# Minibinder variants against BbsA

The target was benzoylsuccinyl-CoA thiolase subunit BbsA from Thauera aromatica.

Target sequence: SEQKPNKKPEKKPDITFFHPDLLEAPADGRAPYLKGYRCKKCGQLDFPKLSPCPSCWGEEFEVVPLSRRGKLYSFSDNFIGQAGMKTPYSFGYIDLPENLRIFAQLEGAPGSFRCDDEVELTVGTVRDNRDGVPLISYKFRKI

Starting binder sequence: QFLEEIFYEAKKELIKENPSVGIIYDNFSKVIIKALEKDGIFKLESVKKELSYAHYQFEYLFLLD

Predicted complex (target, then binder):
């Protein structure tokens, strides 16, 4: 709504995420992280939130910051544009240390990925909306 | 291949409730099938869970705006 006041140039501009309940960019400039959701009743951790909890049917959750690094479990490079995504694009499953598997877009050149690559959370454009505005969210890239 | 047939059957069942599951099947079968093979998951109900979860993540992340 209002323009931000012009403070001294410092760490980085503010970021508005497409799905802010999935991703946090701390105001102090620390690296962004994914929001895991732990069921308060049984402790099951999921991403994104699964409500009610599939293990115990609990409906209350707490946010847990997830690890920023994981291992690429499977992937594909896609050259045919469907789902409104700009081609080429790559998607993969990333296994995090929290025993979670993340389905995510990969940032990098087609053909550059291999299973078991170490990957790191990054932030970037995942697609444009109907008005051509970039939608910013999480991606993963090779380290 | 055997897992590919199970995955197709999973798609057929889930698409009845939500046609947009077809997008996941058409575009991301390789990602999902490779993961299922590596995990040794071949039961239809487990394959359906995996496809349904991928569909949920994709729709939640990329199609709802």
């Amino acid at each position: 709504s209002e323009q931000k006041p012009n403070k001294k140039p410092e760490k980085k501009p503010d970021i508005t995420f497409f799905h802010p309940d999935l991703l946090e960019a701390p105001a102090d400039g620390r690296a962004p992280y994914l929001k895991g959701y732990r069921c308060k009743k049984c402790g099951q951790l999921d991403f994104p939130k699964l409500s009610p909890c599939p293990s115990c049917w609990g409906e209350e959750f707490e946010v847990v910051p997830l690890s920023r690094r994981g291992k690429l479990y499977s992937f594909s490079d896609n050259f045919i544009g469907q789902a409104g995504m700009k081609t080429p694009y790559s998607f993969g499953y990333i296994d995090l240390p929290e025993n979670l598997r993340i389905f995510a877009q990969l940032e990098g050149a087609p053909g550059s990925f291999r299973c078991d690559d170490e990957v790191e959370l990054t932030v970037g454009t995942v697609r444009d909306n109907r008005d051509g505005v970039p939608l910013i969210s999480y991606k993963f890239r090779k380290i | 291949q055997f897992l590919e047939e199970i995955f197709y059957e999973a798609k057929k069942e889930l698409i009845k409730e939500n046609p947009s599951v077809g997008i996941i099947y058409d575009n991301f079968s390789k990602v999902i099938i490779k993961a299922l093979e590596k995990d040794g998951i071949f039961k239809l109900e487990s394959v359906k869970k995996e496809l349904s979860y991928a569909h949920y993540q994709f729709e939640y992340l990329f199609l709802l705006d």

All structures and binding effects described here were computed, and none was measured.

## Helices 3 and 4 against the target's strands

Round 1 substituted A to F at position 54, Y to K at position 60 and F to Y at position 62, all in binder helix 4. For predicted binding, the set was beneficial, and the variant became the template, the best design so far and the base for further substitutions. F54 rested against target Y93 and F103, which alanine had hardly reached. K60 kept only the contact with target P48, and Y62 moved from target F91, V126 and R127 to F18 and F103. No single substitution could be credited.

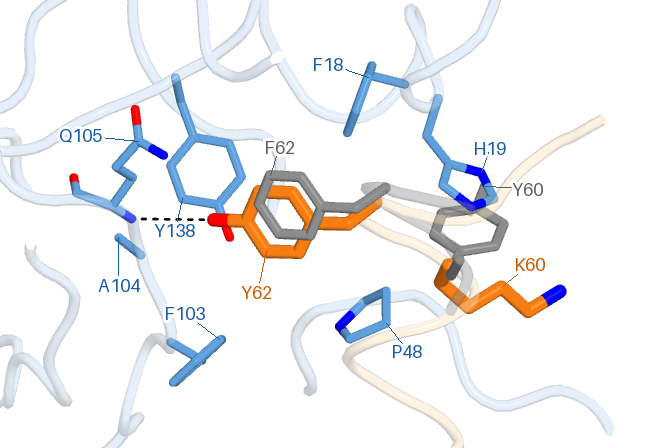
F to Y at position 62 and Y to K at position 60, with old side chains gray, new ones orange, and target residues including F18, P48 and F103 blue. In every panel, a dashed line is a polar contact in that particular model; the text counts only contacts that most of the models share.

Round 2 substituted A to Y at position 35 and Y to Q at position 56. Relative to the template, the pair made a far poorer predicted binder. In helix 3, Y35 still met target Y73 and Y93 and also reached R101, but binder V31 lost its hold on target S74 and G92. The larger ring may have propped the helix away from the strands. Q56 only grazed target L50, which tyrosine had covered.

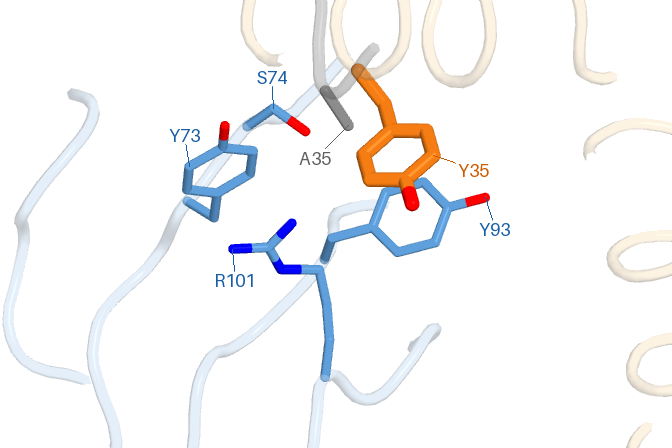
A to Y at position 35, beside target Y73, S74, Y93 and R101.

Round 3 substituted L to M at position 61 and L to T at position 64. The pair amounted to a neutral change in modelled binding and was not kept. M61 retained target Y138, traded F47 for F91 and made a backbone hydrogen bond to H19. In the binder's tail, T64 largely lost leucine's contact with target H19.

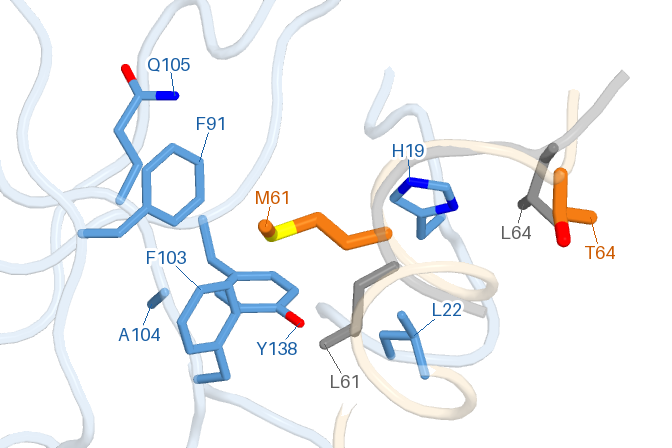
L to M at position 61 and L to T at position 64, near target H19, F91 and Y138.

Round 4 substituted A to M at position 35 and Y to F at position 62. For computed binding, this was detrimental. M35 touched the same target tyrosines as alanine, while binder V31 lost target G92 and binder D39 lost its backbone hydrogen bond to target Y73. F62 shifted to target M85, F91 and R127. Crowding at position 35 was again a plausible cause, though it was not tested alone.

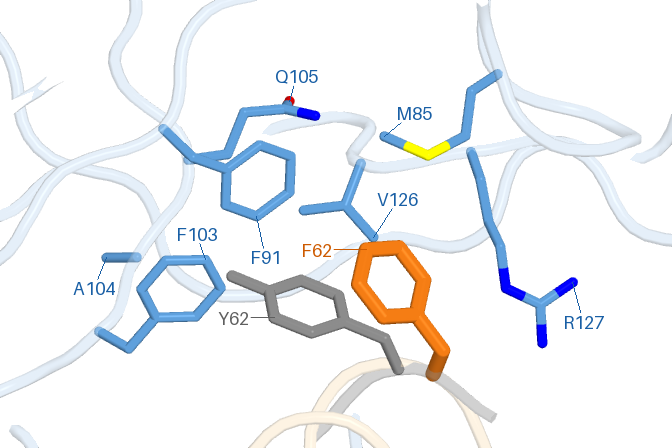
Y to F at position 62, with target M85, F91 and R127.

Round 5 substituted F to I at position 58 and L to T at position 61. Relative to the template, these made a slightly better predicted binder, and both were carried forward. I58 preserved the contact with target F103, suggesting that a ring was unnecessary there. T61 exchanged nonpolar contacts with target F47 and Y138 for a backbone hydrogen bond to R127. Binder K34 and Q57 also gained hydrogen bonds to the target backbone, at F75 and R101 respectively.

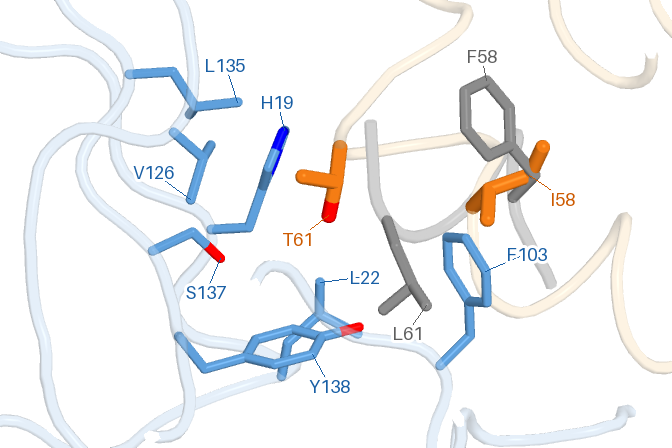
L to T at position 61 and F to I at position 58, near target L22, F103 and Y138.

Round 6 substituted Y to F at position 56, Q to L at position 57 and D to W at position 65. The set was a large downgrade to expected binding. Q57 had hydrogen-bonded to the backbone of target F47, R101 and F103, whereas leucine, lacking an amide, merely leaned on F103. W65 made new contacts with target A83 and G84 but forfeited salt bridges to R127 and R130. F56 kept target P48 and traded L50 for L22. The lost polar contacts offered the likeliest explanation.

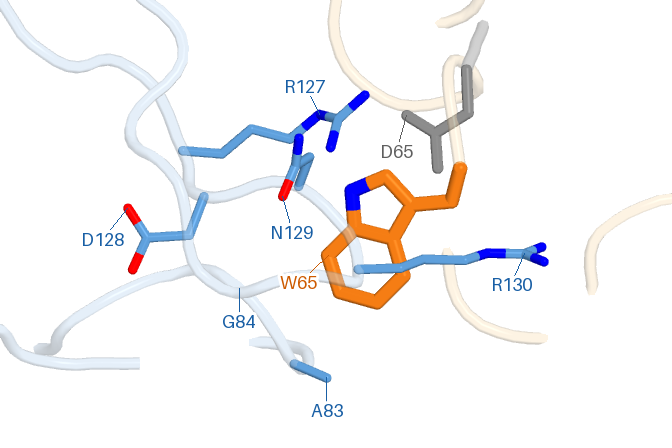
D to W at position 65, with target A83, G84, R127 and R130.

## Contacts around target Y73, F91 and Y93

Round 7 substituted I to L at position 32 and Y to F at position 62. For predicted binding, the pair was neutral, and the template stood. L32 lay against target Y93 as isoleucine had. F62 lost tyrosine's hydrogen bond to target Q105 but kept M85, F91 and V126 and added a backbone hydrogen bond to R127, so the hydroxyl appeared dispensable.

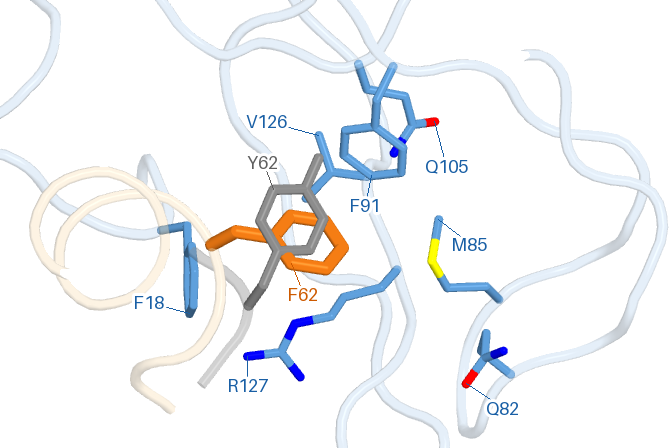
Y to F at position 62, among target M85, F91, Q105 and V126.

Round 8 substituted K to V at position 38 and Y to I at position 62. Relative to the template, the modelled binder was far poorer. It could not be placed reliably on the target, leaving its new contacts unknown. In the template, K38 had lain along target Y73 and hydrogen-bonded to its backbone, a bond that valine's side chain cannot make. Y62 had engaged target M85, F91, Q105 and V126. Either change could have mattered.

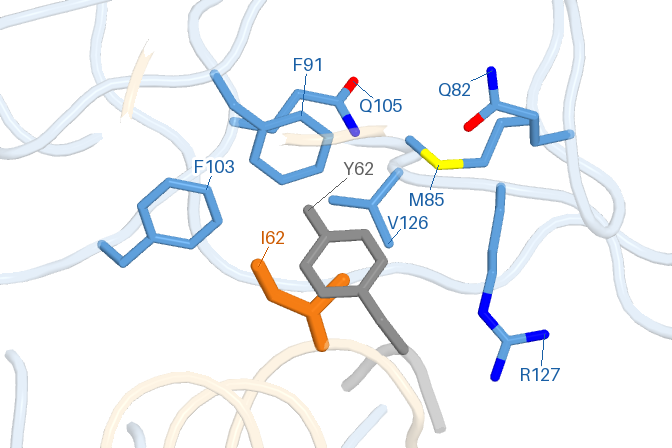
Y to I at position 62, with target M85, F91, Q105 and V126.

Round 9 substituted I to L at position 32 and L to F at position 63. This counted as neutral for computed binding, and neither was retained. L32 again preserved the contact with target Y93. In the tail, L63 had no consistent partner and F63 only brushed target R127, so the ring apparently found little surface to bury.

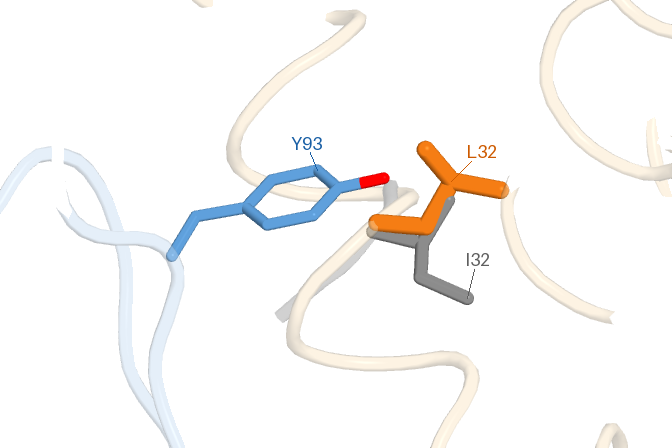
I to L at position 32, against target Y93.

Round 10 substituted K to S at position 30, Y to V at position 56 and K to N at position 60. For predicted binding, the combination was detrimental. S30 gained a hydrogen bond to target S76, and V56 still touched target P48 and L50, though with a smaller side chain. N60 stayed on target H19 but lost the salt bridge that K60 made with target D21 in this template. Loss of that charge pair, or of the ring at position 56, may have outweighed the new bond.

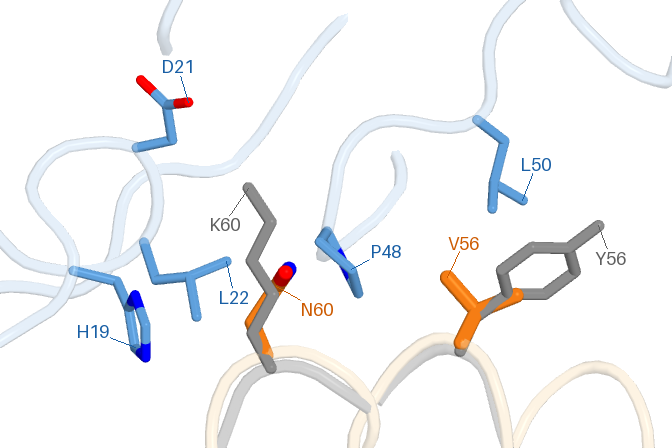
K to N at position 60 and Y to V at position 56, with target H19, D21, P48 and L50.

Round 11 substituted Y to N at position 25 and F to A at position 54. Relative to the template, the pair made a slightly better predicted binder, which became the new template. Loop position 25 had no stable target contact before or after. A54 gave up target F103 and scarcely reached Y93, while binder N27 gained target N78 and binder Y56 hydrogen-bonded to the backbone of target K49. The local contacts did not explain the gain, but F54 seemed unnecessary.

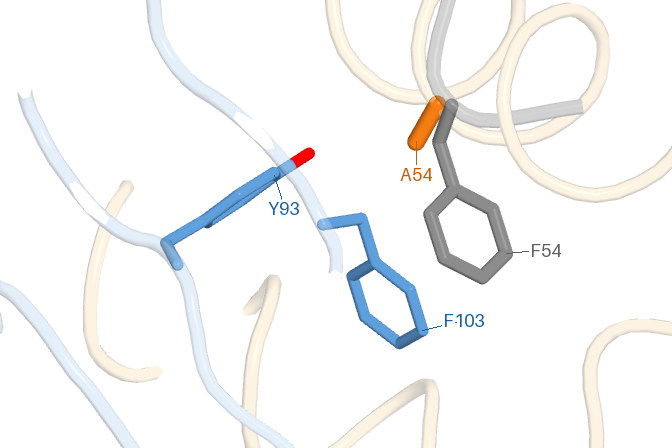
F to A at position 54, near target Y93 and F103.

Round 12 substituted F to V at position 28 and K to L at position 38, both in helix 3. Together they were a downgrade to modelled binding. V28 still met target F91 and F103, but probably filled the space beside those rings less fully. L38 remained against target Y73 without lysine's hydrogen bond to its backbone. The two effects could not be separated.

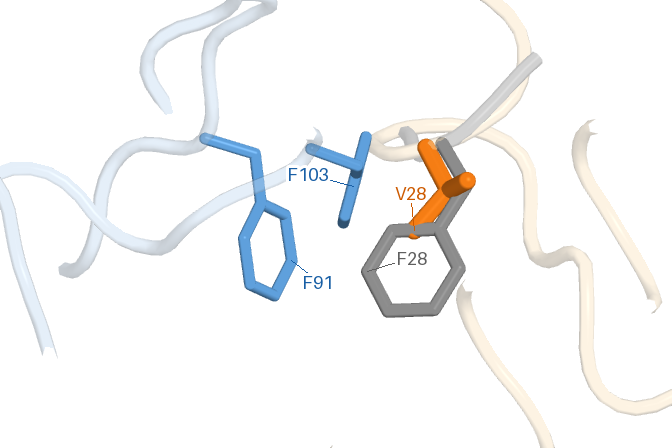
F to V at position 28, beside target F91 and F103.

## Helix 4, the tail and the face of helix 3

Round 13 substituted I to L at position 32, T to L at position 61 and Y to F at position 62. For expected binding, the set was neutral and was not adopted. L32 reached target F103 as well as Y93, and L61 kept target Y138 while exchanging L22 for V126. F62 stayed on target F91 and replaced the hydrogen bond to Q105 with a backbone bond to R127. These looked like comparable ways of covering the same surface.

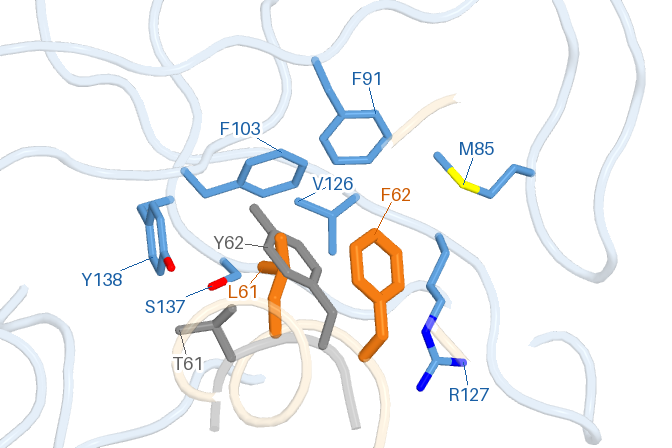
Y to F at position 62 and T to L at position 61, with target F91, V126, R127 and Y138.

Round 14 substituted Y to W at position 53, Q to W at position 57 and L to Y at position 63. Relative to the template, the result was a far poorer computed binder. W53 touched target L50 but lost the hydrogen bond to the backbone of F47. W57 kept its own bond to target F47 and lost those to R101 and F103, while Y63 added contact with target H19. As in round 6, nonpolar contact seemed a poor replacement for hydrogen bonds to the target backbone.

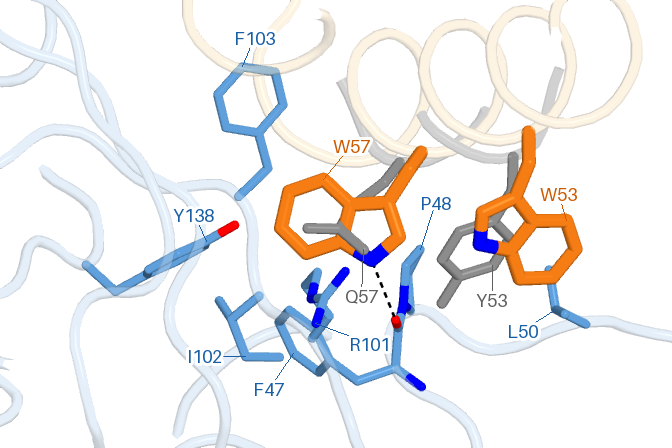
Q to W at position 57 and Y to W at position 53, with target F47, L50, R101 and F103.

Round 15 substituted I to L at position 32, A to L at position 54 and Y to T at position 62. This was a neutral change for predicted binding, leaving the template as it was. L32 held target Y93, and L54 extended to target Y93 and F103. T62 left target F91, V126 and Q105 for a backbone hydrogen bond to R127. Binder L63 moved onto target F91, perhaps compensating for the missing ring.

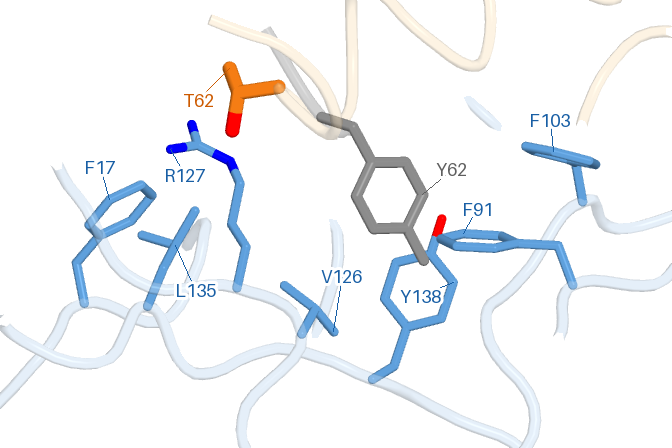
Y to T at position 62, near target F91, V126 and R127.

Round 16 substituted V to D at position 31, K to Y at position 38 and Y to M at position 62. For modelled binding, this was severely detrimental, and no trustworthy bound arrangement emerged. V31 had nestled among target S74, F75, S76, F91, G92, Y93 and F103, where burying a carboxylate would probably be costly. The side-chain hydrogen bonds of K38 to target Y73 and of Y62 to target Q105 were also at stake, so the cause remained uncertain.

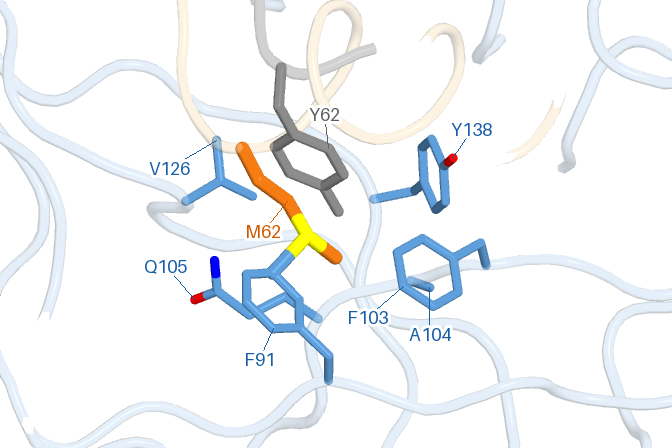
Y to M at position 62, with target F91, Q105 and V126.

Round 17 substituted L to Q at position 63 and L to E at position 64. Relative to the template, these made an equivalent predicted binder and were not kept. Q63 lost the backbone hydrogen bond to target R127, while E64 met target F17 and H19 and hydrogen-bonded to the latter. The tail seemed able to change partners at little cost.

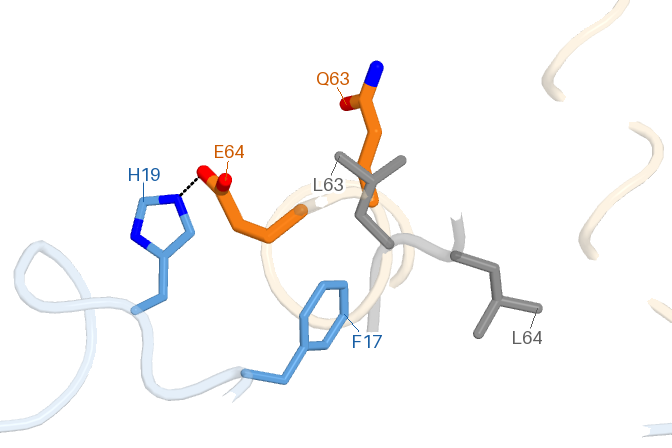
L to E at position 64 and L to Q at position 63, near target F17 and H19, with the old binder overlaid on the new pose.

Round 18 substituted I to L at position 32 and A to R at position 35. The pair was a large downgrade to computed binding. L32 kept target Y93, as it had in several neutral variants, which pointed to R35 as the likelier cause. Arginine brought a positive charge close to target R101, and binder V31 lost target G92, Y93 and its backbone hydrogen bond to S74. Repulsion may have contributed, but bulk better fitted the earlier setbacks with uncharged tyrosine and methionine.

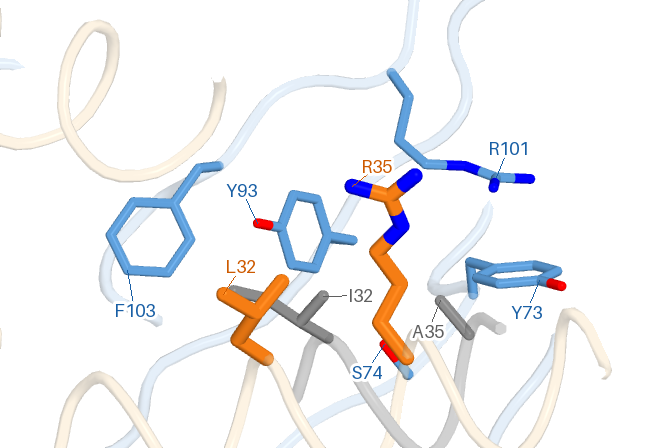
A to R at position 35 and I to L at position 32, with target Y73, Y93 and R101.

## The whole interface

The best design was the template from round 11, carrying N25, I58, K60, T61 and Y62, with position 54 back at alanine. It was predicted to bind far better than the start, and its interface was modelled with confidence.

Final binder sequence: QFLEEIFYEAKKELIKENPSVGIINDNFSKVIIKALEKDGIFKLESVKKELSYAHYQIEKTYLLD

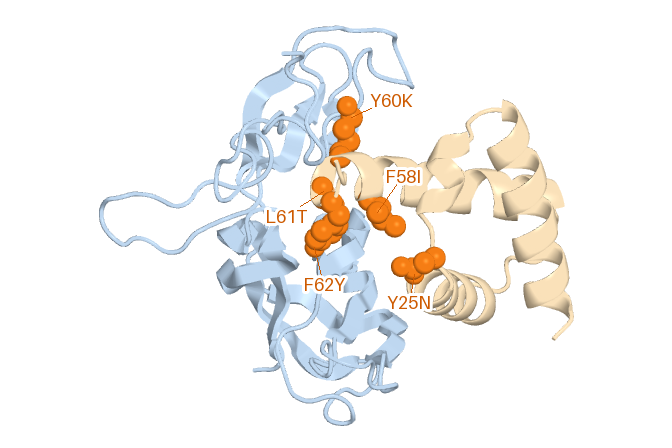
The final complex, with the target pale blue, the binder pale orange and side chains that differ from the start as orange spheres.

The predictions favored a helix 3 seated close against the target's strands, with nonpolar V31 at the center, small A35 facing target Y73 and Y93, and aromatic F28 beside target F91 and F103. Isoleucine or leucine served at position 32. Polar residues secured the edge, with K38 bonding to the backbone of target Y73 and D39 pairing with target R101.

On helix 4, they favored side chains able to hydrogen-bond to the target backbone, especially Q57, supported by Y53 and Y56. A nonpolar residue at position 58 suited target F103, and lysine was the preferred choice at position 60, although its contacts varied. Positions 54 and 61 to 64 accepted several kinds of side chain.

The predictions argued against bulk at position 35, charge at position 31, a smaller residue at position 28, and replacement of K38 or Q57 with hydrophobic or aromatic residues. Since substitutions always came in groups, each preference remained an inference, best supported where it recurred, at positions 35, 38 and 57.